# Substitutions in a nanobody directed at ribosomal protein uS8

The target was small ribosomal subunit protein uS8 from Verminephrobacter eiseniae: MSMSDPIADLLTRIRNAQMVAKPTVMVPSSKVKVAIAQVLKDEGYIDGFQVKTEAGKSELEIALKYYAGRPVIERIERVSRPGLRVYKGRDAIPQVMNGLGVAIVTTPKGVMTDRKARATGVGGEVLCYVA

The starting binder was a 120-residue nanobody: EVQLVESGGGLVKPGGSLRLSCAASGFTFSDYAMAWFRQAPGKEREFVSAITRSRLIRYADSVKGRFTISRDNAKNSLYLQMNSLRAEDTAVYYCAASTLKDAIGGIDYWGQGTLVTVSS

Modelled complex:
């Protein structure tokens, strides 16, 4: 296996595409990546996404969002990683910039923002921070 | 020196409206994400709304549809139009600014706050 952290790969591809103002980014699809894209769309960080299947391979295409040439996602950073997982109970999930940004958390009830996880009363693995 | 000065707070009846303003100085306003936070007595400070330099607008669920954030970069000003006010909106409202350069870091600057009281 050459890919040790597929989530970190997704986030890096987003950052790299934004540096050169690409309209979209393509990555191999997975359930967790699609769930992360759904949170990004719901929070307004991306225009949308779709899964394209071709020759038996599924790819996730994310439509990146810009305003006046500036990427809307200003920060996106990996938190939990295979060498150092980060789990937080419902009362320990951190706020990103006092709530100005979001943390994306995978929980028993799905992948969601830190705010939704606290409101739902669940904890989970903190995947990334976004602002 | 950096200053964020809120104004427009006051006493209002339930169902009423207020417009908060935040005058900013001492930094390049257009380079900052701007936000409103509030703190009710005995509670932690909570996020209300934000508008980034890339015009991403976010609202806390409790205020969505009732509050409208805006910014005027030419006037170095941030605004919050608050409609359909409820007793639970009673709080000190704070203007906040962040460069987002330290994505996990806190807010770079806070104002001193303006009191909003929603009461009969």
């Amino acid at each position: 296996m050459s890919m040790s952290d597929p989530i970190a790969d997704l986030l890096t591809r987003i950052r790299n595409a934004q540096m050169v103002a690409k309209p979209t980014v393509m990555v191999p699809s997975s359930k967790v990546k699609v769930a992360i894209a759904q949170v990004l769309k719901d929070e307004g960080y991306i225009d949308g996404f779709q899964v394209k299947t071709e020759a038996g391979k599924s790819e996730l295409e994310i439509a990146l969002k810009y305003y006046a040439g500036r990427p809307v996602i200003e920060r996106i950073e990996r938190v939990s990683r295979p060498g150092l997982r980060v789990y937080k109970g419902r009362d320990a999930i951190p706020q990103v910039m006092n709530g100005l940004g979001v943390a994306i958390v995978t929980t028993p009830k799905g992948v969601m923002t830190d705010r939704k996880a606290r409101a739902t009363g669940v904890g989970g693995e903190v995947l990334c921070y976004v602002a | 020196e950096v200053q964020l000065v809120e104004s427009g707070g006051g006493l209002v009846k339930p169902g009423g409206s207020l417009r908060l303003s935040c005058a900013a100085s001492g930094f390049t306003f257009s380079d900052y994400a701007m936000a409103w936070f509030r703190q009710a007595p005995g509670k932690e400070r909570e996020f209300v709304s934000a508008i980034t330099r890339s015009r991403l607008i976010r609202y806390a669920d409790s205020v969505k549809g009732r509050f409208t954030i805006s910014r005027d970069n030419a006037k170095n000003s941030l605004y919050l139009q608050m409609n359909s006010l409820r007793a639970e909106d009673t709080a000190v409202y704070y203007c906040a600014a962040s460069t987002l350069k330290d994505a996990i870091g806190g807010i770079d600057y806070w104002g001193q706050g303006t009191l909003v009281t929603v009461s009969s």

The site combined target strand residues, including Glu74, Arg75, Glu77 and Tyr129, with loops bearing Tyr67, Arg70, Val72 and the stretch from Pro94 to Gly101. Helices contributed Glu43 and Arg115. Numbering runs sequentially along each chain and follows no antibody scheme. All structures and outcomes described here were computed, and none was tested in the laboratory. Each round was compared with the parent sequence, meaning the best design up to that point.

Round 1. The CDR3 mutation p.Ala103Ile left predicted binding about the same. Alanine had only grazed the target, whereas isoleucine rested against target Glu77, Val96, Met97 and Tyr129 and made a main-chain hydrogen bond with Met97. The added contact brought no clear benefit, and the parent sequence was kept.

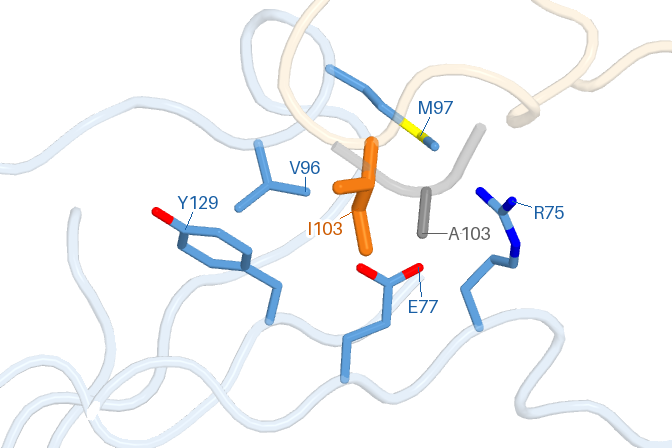
The p.Ala103Ile site, with the old side chain in gray, the new one in orange and target Arg75, Glu77, Val96, Met97 and Tyr129 in blue. The close-ups each come from a single predicted structure, whose polar contacts are dashed; some don't hold up in repeat predictions, and the text doesn't count them.

Round 2. With p.Leu100Asp/p.Ile104Asn in CDR3, the nanobody was far less likely to bind, by the model. Binder Leu100 had lain against target Glu74, Met97, Leu100 and Ala131, and binder Ile104 against target Tyr129. The variant could not be placed reliably and was dropped. Losing two hydrophobic side chains and bringing an acid near Glu74 were plausible causes, although the mutations were not tested separately.

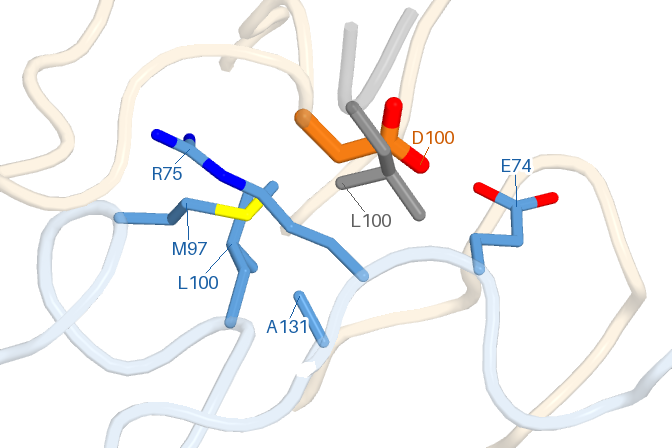
Binder mutation p.Leu100Asp with target Glu74, Arg75, Met97, Leu100 and Ala131.

Round 3. The CDR3 mutation p.Ile107Met was predicted to improve binding. Isoleucine had reached only target Asn98. Methionine also met target Met97 and Leu100, and its backbone hydrogen-bonded to Asn98. A longer, unbranched side chain probably followed this loop more easily. Met107 entered the parent sequence.

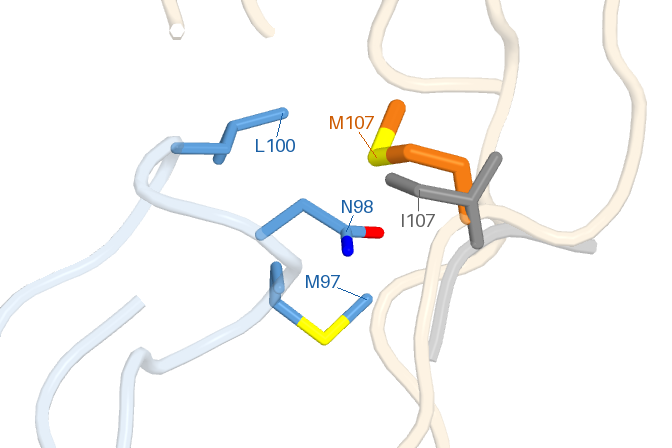
The p.Ile107Met site with target Met97, Asn98 and Leu100.

Round 4. A variant carrying p.Ala103Tyr performed much like the parent sequence in silico. In this background, alanine already touched target Tyr129 and shared a main-chain hydrogen bond with Met97. Tyrosine kept both, added contact with target Arg75, Glu77 and Val96, and hydrogen-bonded to the Ile76 backbone. Losses elsewhere, including the contact of binder Met107 with target Met97, may have offset these gains. Alanine stayed.

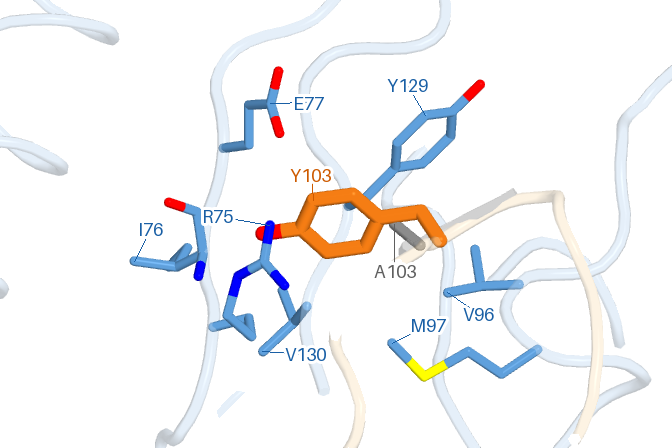
The p.Ala103Tyr site with target residues including Arg75, Ile76, Glu77, Val96 and Tyr129.

Round 5. After p.Arg55Gly in CDR2, predicted binding was weaker. Arginine had leaned on target Tyr67, which glycine scarcely reached, and the main-chain bond between binder Ala103 and target Met97 also disappeared. Glycine probably left the aromatic ring uncovered and may have loosened the loop. Arg55 was retained.

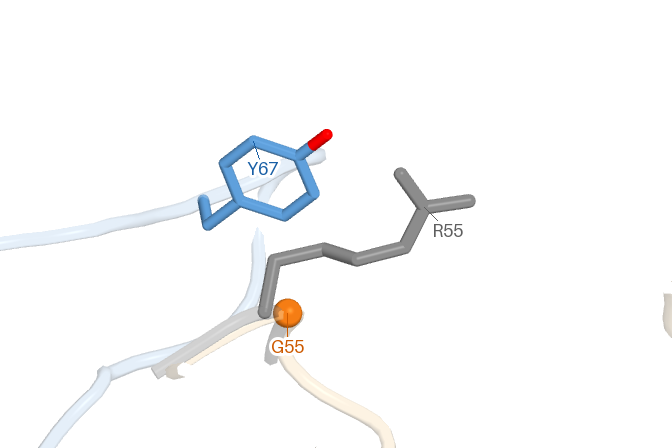
The p.Arg55Gly site with target Tyr67.

Round 6. The CDR3 pair p.Ile104Ser/p.Met107Ile underperformed in silico. Ile104 had touched target Pro94 and Tyr129, while serine found no lasting partner. Isoleucine at 107 still met target Asn98 and Leu100 but gave up the Met97 contact and its backbone bond to Asn98. Undoing round 3 might alone have explained the decline, so the cost of serine remained uncertain. Neither mutation was kept.

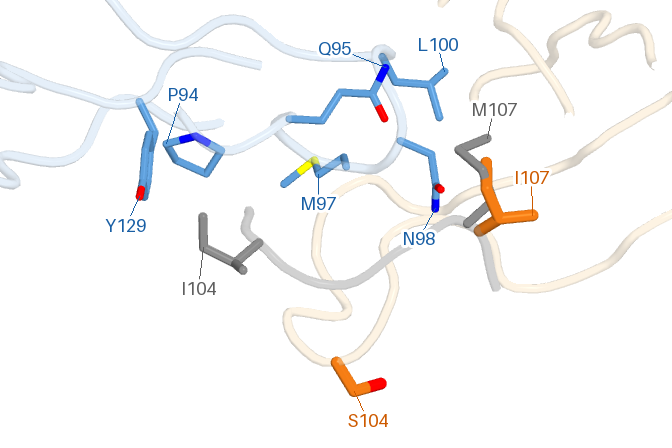
The p.Ile104Ser/p.Met107Ile sites with target Pro94, Gln95, Met97, Asn98, Leu100 and Tyr129.

Round 7. The CDR2 mutation p.Ser54Ala made the nanobody more likely to bind, by the model. Both residues sat against target Val72, so the contacts did not explain the gain. One possibility was that a methyl group suited this nonpolar neighbor better than a hydroxyl, which is costly to remove from water. Ala54 was carried forward.

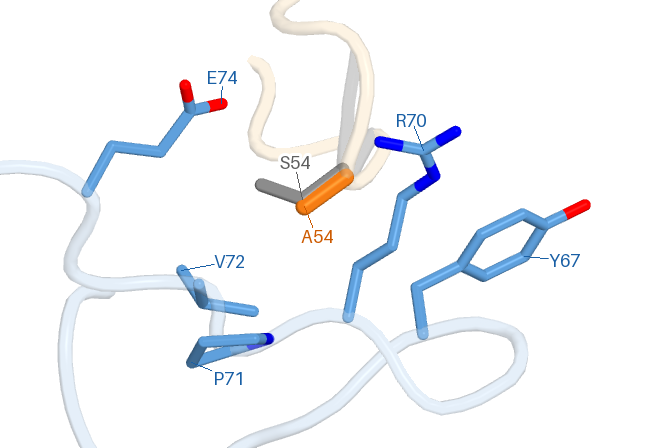
The p.Ser54Ala site with target Tyr67, Arg70, Pro71, Val72 and Glu74.

Round 8. Introducing p.Asp102Glu into CDR3 had no clear effect on predicted binding. Either acid merely brushed target Arg75 and Met97, suggesting that the extra methylene reached nothing useful. The parent sequence kept Asp102.

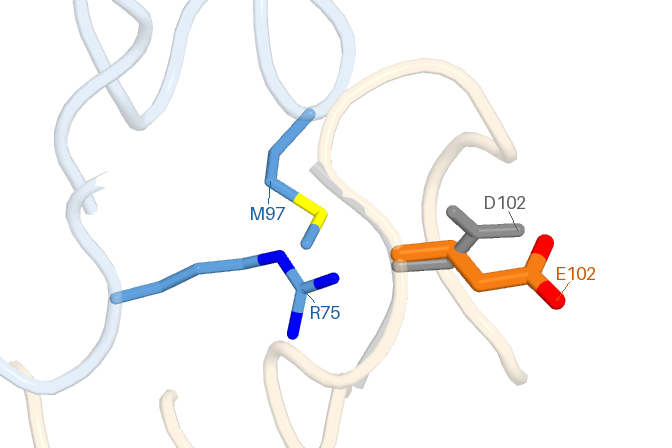
The p.Asp102Glu site with target Arg75 and Met97.

Round 9. With p.Arg55Phe, the design was about as likely to bind as before, by the model. Phenylalanine lay against target Tyr67 just as arginine had. Taken with the glycine result, this suggested that the position needed enough side chain to cover the ring but did not need a positive charge. Arginine remained.

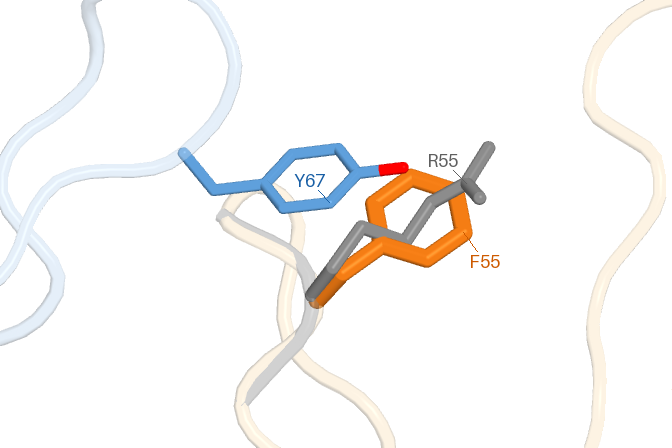
The p.Arg55Phe site with target Tyr67.

Round 10. The pair p.Asp31Glu/p.Ala103Leu outperformed the parent sequence in silico. In CDR1, Asp31 had hardly reached target Arg70, whereas glutamate formed a salt bridge with it. Leu103 preserved the contact with target Tyr129 and the main-chain bond to Met97, and added packing against Arg75, Glu77, Val96 and Met97. This round alone could not divide the credit. Both mutations were adopted.

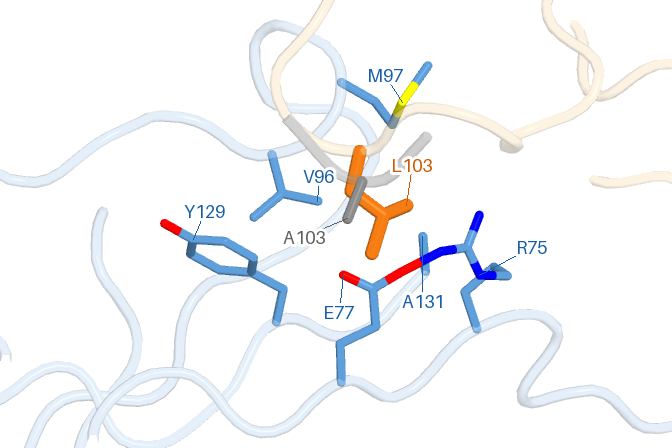
The p.Ala103Leu site with target Arg75, Glu77, Val96, Met97, Tyr129 and Ala131.

Round 11. The reversion p.Glu31Asp left predicted binding essentially unchanged. Aspartate now also paired with target Arg70, so the longer acid seemed unnecessary, which pointed to Leu103 as the main source of the preceding gain. Leucine may have fitted better than isoleucine or tyrosine, although those made similar contacts and were tested in other backgrounds. The parent sequence kept Glu31.

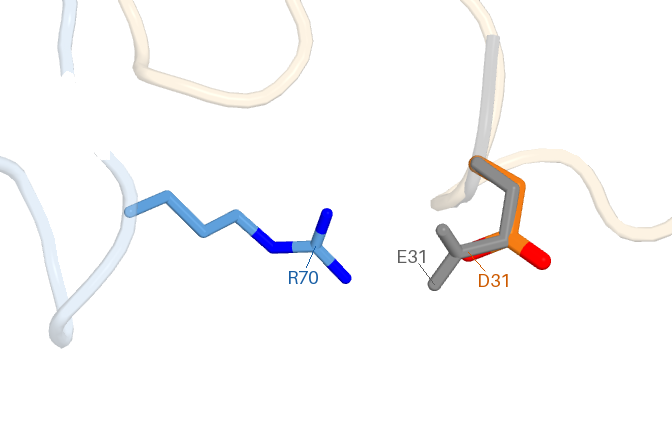
The p.Glu31Asp site with target Arg70.

Round 12. Together in CDR2, p.Ala54Tyr/p.Arg58Trp were predicted to impair binding severely. Ala54 had rested on target Val72. Arg58 had formed a salt bridge with target Glu43 and hydrogen bonds to the backbone of target Gly99 and Leu100. No dependable arrangement emerged for the variant, which was discarded. Crowding at 54, loss of the arginine's polar network, or both could have been responsible.

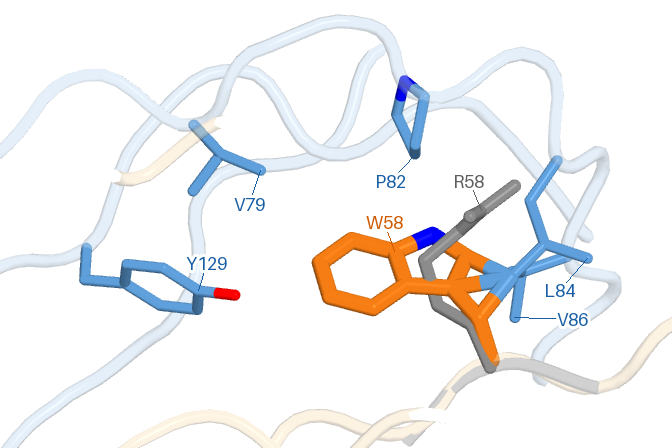
The p.Arg58Trp site, with the old binder superimposed on the new pose and target Val79, Pro82, Leu84, Val86 and Tyr129 drawn.

Round 13. For p.Ala54Trp/p.Arg55Leu, predicted binding was much weaker. Leucine maintained the contact with target Tyr67, but tryptophan lay against target Arg70 instead of Val72. Binder Glu31 lost its salt bridge to Arg70, and binder Arg53 lost its packing against Arg70 and Glu74. The bulky tryptophan was the likelier cause, though it was not isolated. The pair was rejected.

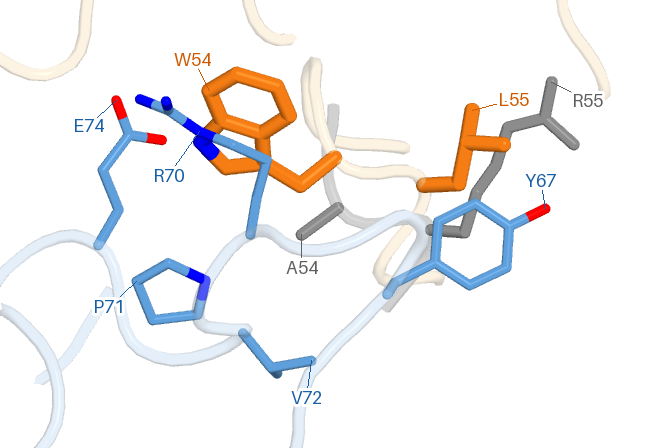
The p.Ala54Trp/p.Arg55Leu sites with target Tyr67, Arg70, Pro71, Val72 and Glu74.

Round 14. The mutation p.Ala54Asp underperformed by a wide margin in silico. Aspartate exchanged the contact with target Val72 for a salt bridge to target Arg70, but sat near the like charge of target Glu74. Arg70 also lost its contacts with binder Glu31 and Arg53. The new ion pair apparently could not repay the repulsion and rearrangement, and alanine was retained.

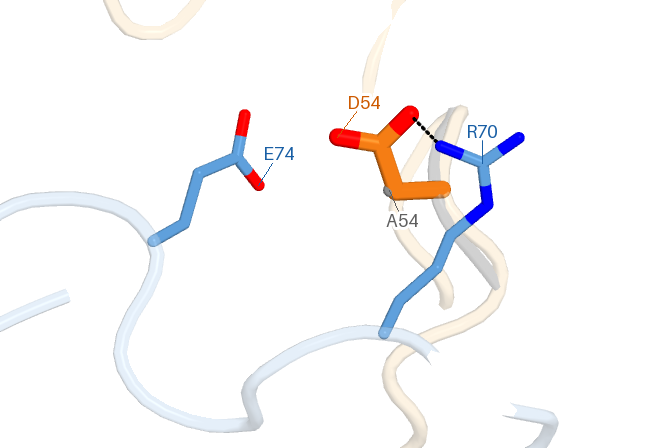
The p.Ala54Asp site, with the old binder superimposed on the new pose and target Arg70 and Glu74 drawn.

Round 15. With p.Ala54Asn, the nanobody was less likely to bind, by the model. In place of alanine's contact with target Val72, asparagine touched target Pro71 and Glu74 and hydrogen-bonded to Arg70 and the Pro71 backbone. Binder Leu103 also parted from target Tyr129. The neutral amide cost less than the acid, but its hydrogen bonds seemed a poor substitute for a small nonpolar fit. Ala54 stayed.

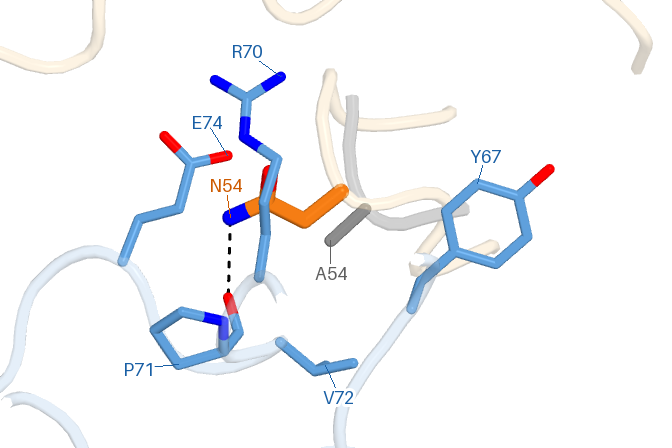
The p.Ala54Asn site with target Tyr67, Arg70, Pro71, Val72 and Glu74.

The best design was that of round 10, which carried p.Asp31Glu/p.Ser54Ala/p.Ala103Leu/p.Ile107Met and far outperformed the starting nanobody in silico, with a confidently modelled interface. Its sequence was: EVQLVESGGGLVKPGGSLRLSCAASGFTFSEYAMAWFRQAPGKEREFVSAITRARLIRYADSVKGRFTISRDNAKNSLYLQMNSLRAEDTAVYYCAASTLKDLIGGMDYWGQGTLVTVSS

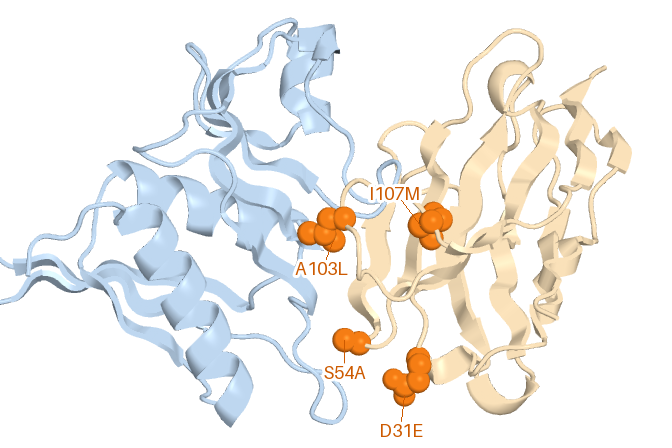
The whole final complex, with the target in pale blue, the binder in pale orange and the side chains that differ from the start as orange spheres.

Against this target, the predictions favored a hydrophobic CDR3: binder Leu100 by target Met97 and Ala131, Leu103 by target Val96 and Tyr129, Ile104 by target Pro94, and Met107 along target Met97 to Leu100. Binder Phe37, Phe47, Ala50 and Trp110 met that last stretch too, but were never varied. In CDR2, the predictions favored alanine at 54 against target Val72 and a substantial side chain, arginine or phenylalanine, at 55 against target Tyr67. The best model also held salt bridges from binder Arg53 and Arg58 to target Glu74 and Glu43, respectively, and either acid served at binder position 31 opposite target Arg70.

The predictions disfavored polar or acidic residues at binder position 54 and glycine at 55. On the evidence of paired mutations only, they also disfavored large aromatics at 54, tryptophan at 58 and polar replacements at 100 and 104. Additional contacts alone were a poor guide to predicted binding, which appeared to depend more on matching each side chain's size and polarity to its patch of the target.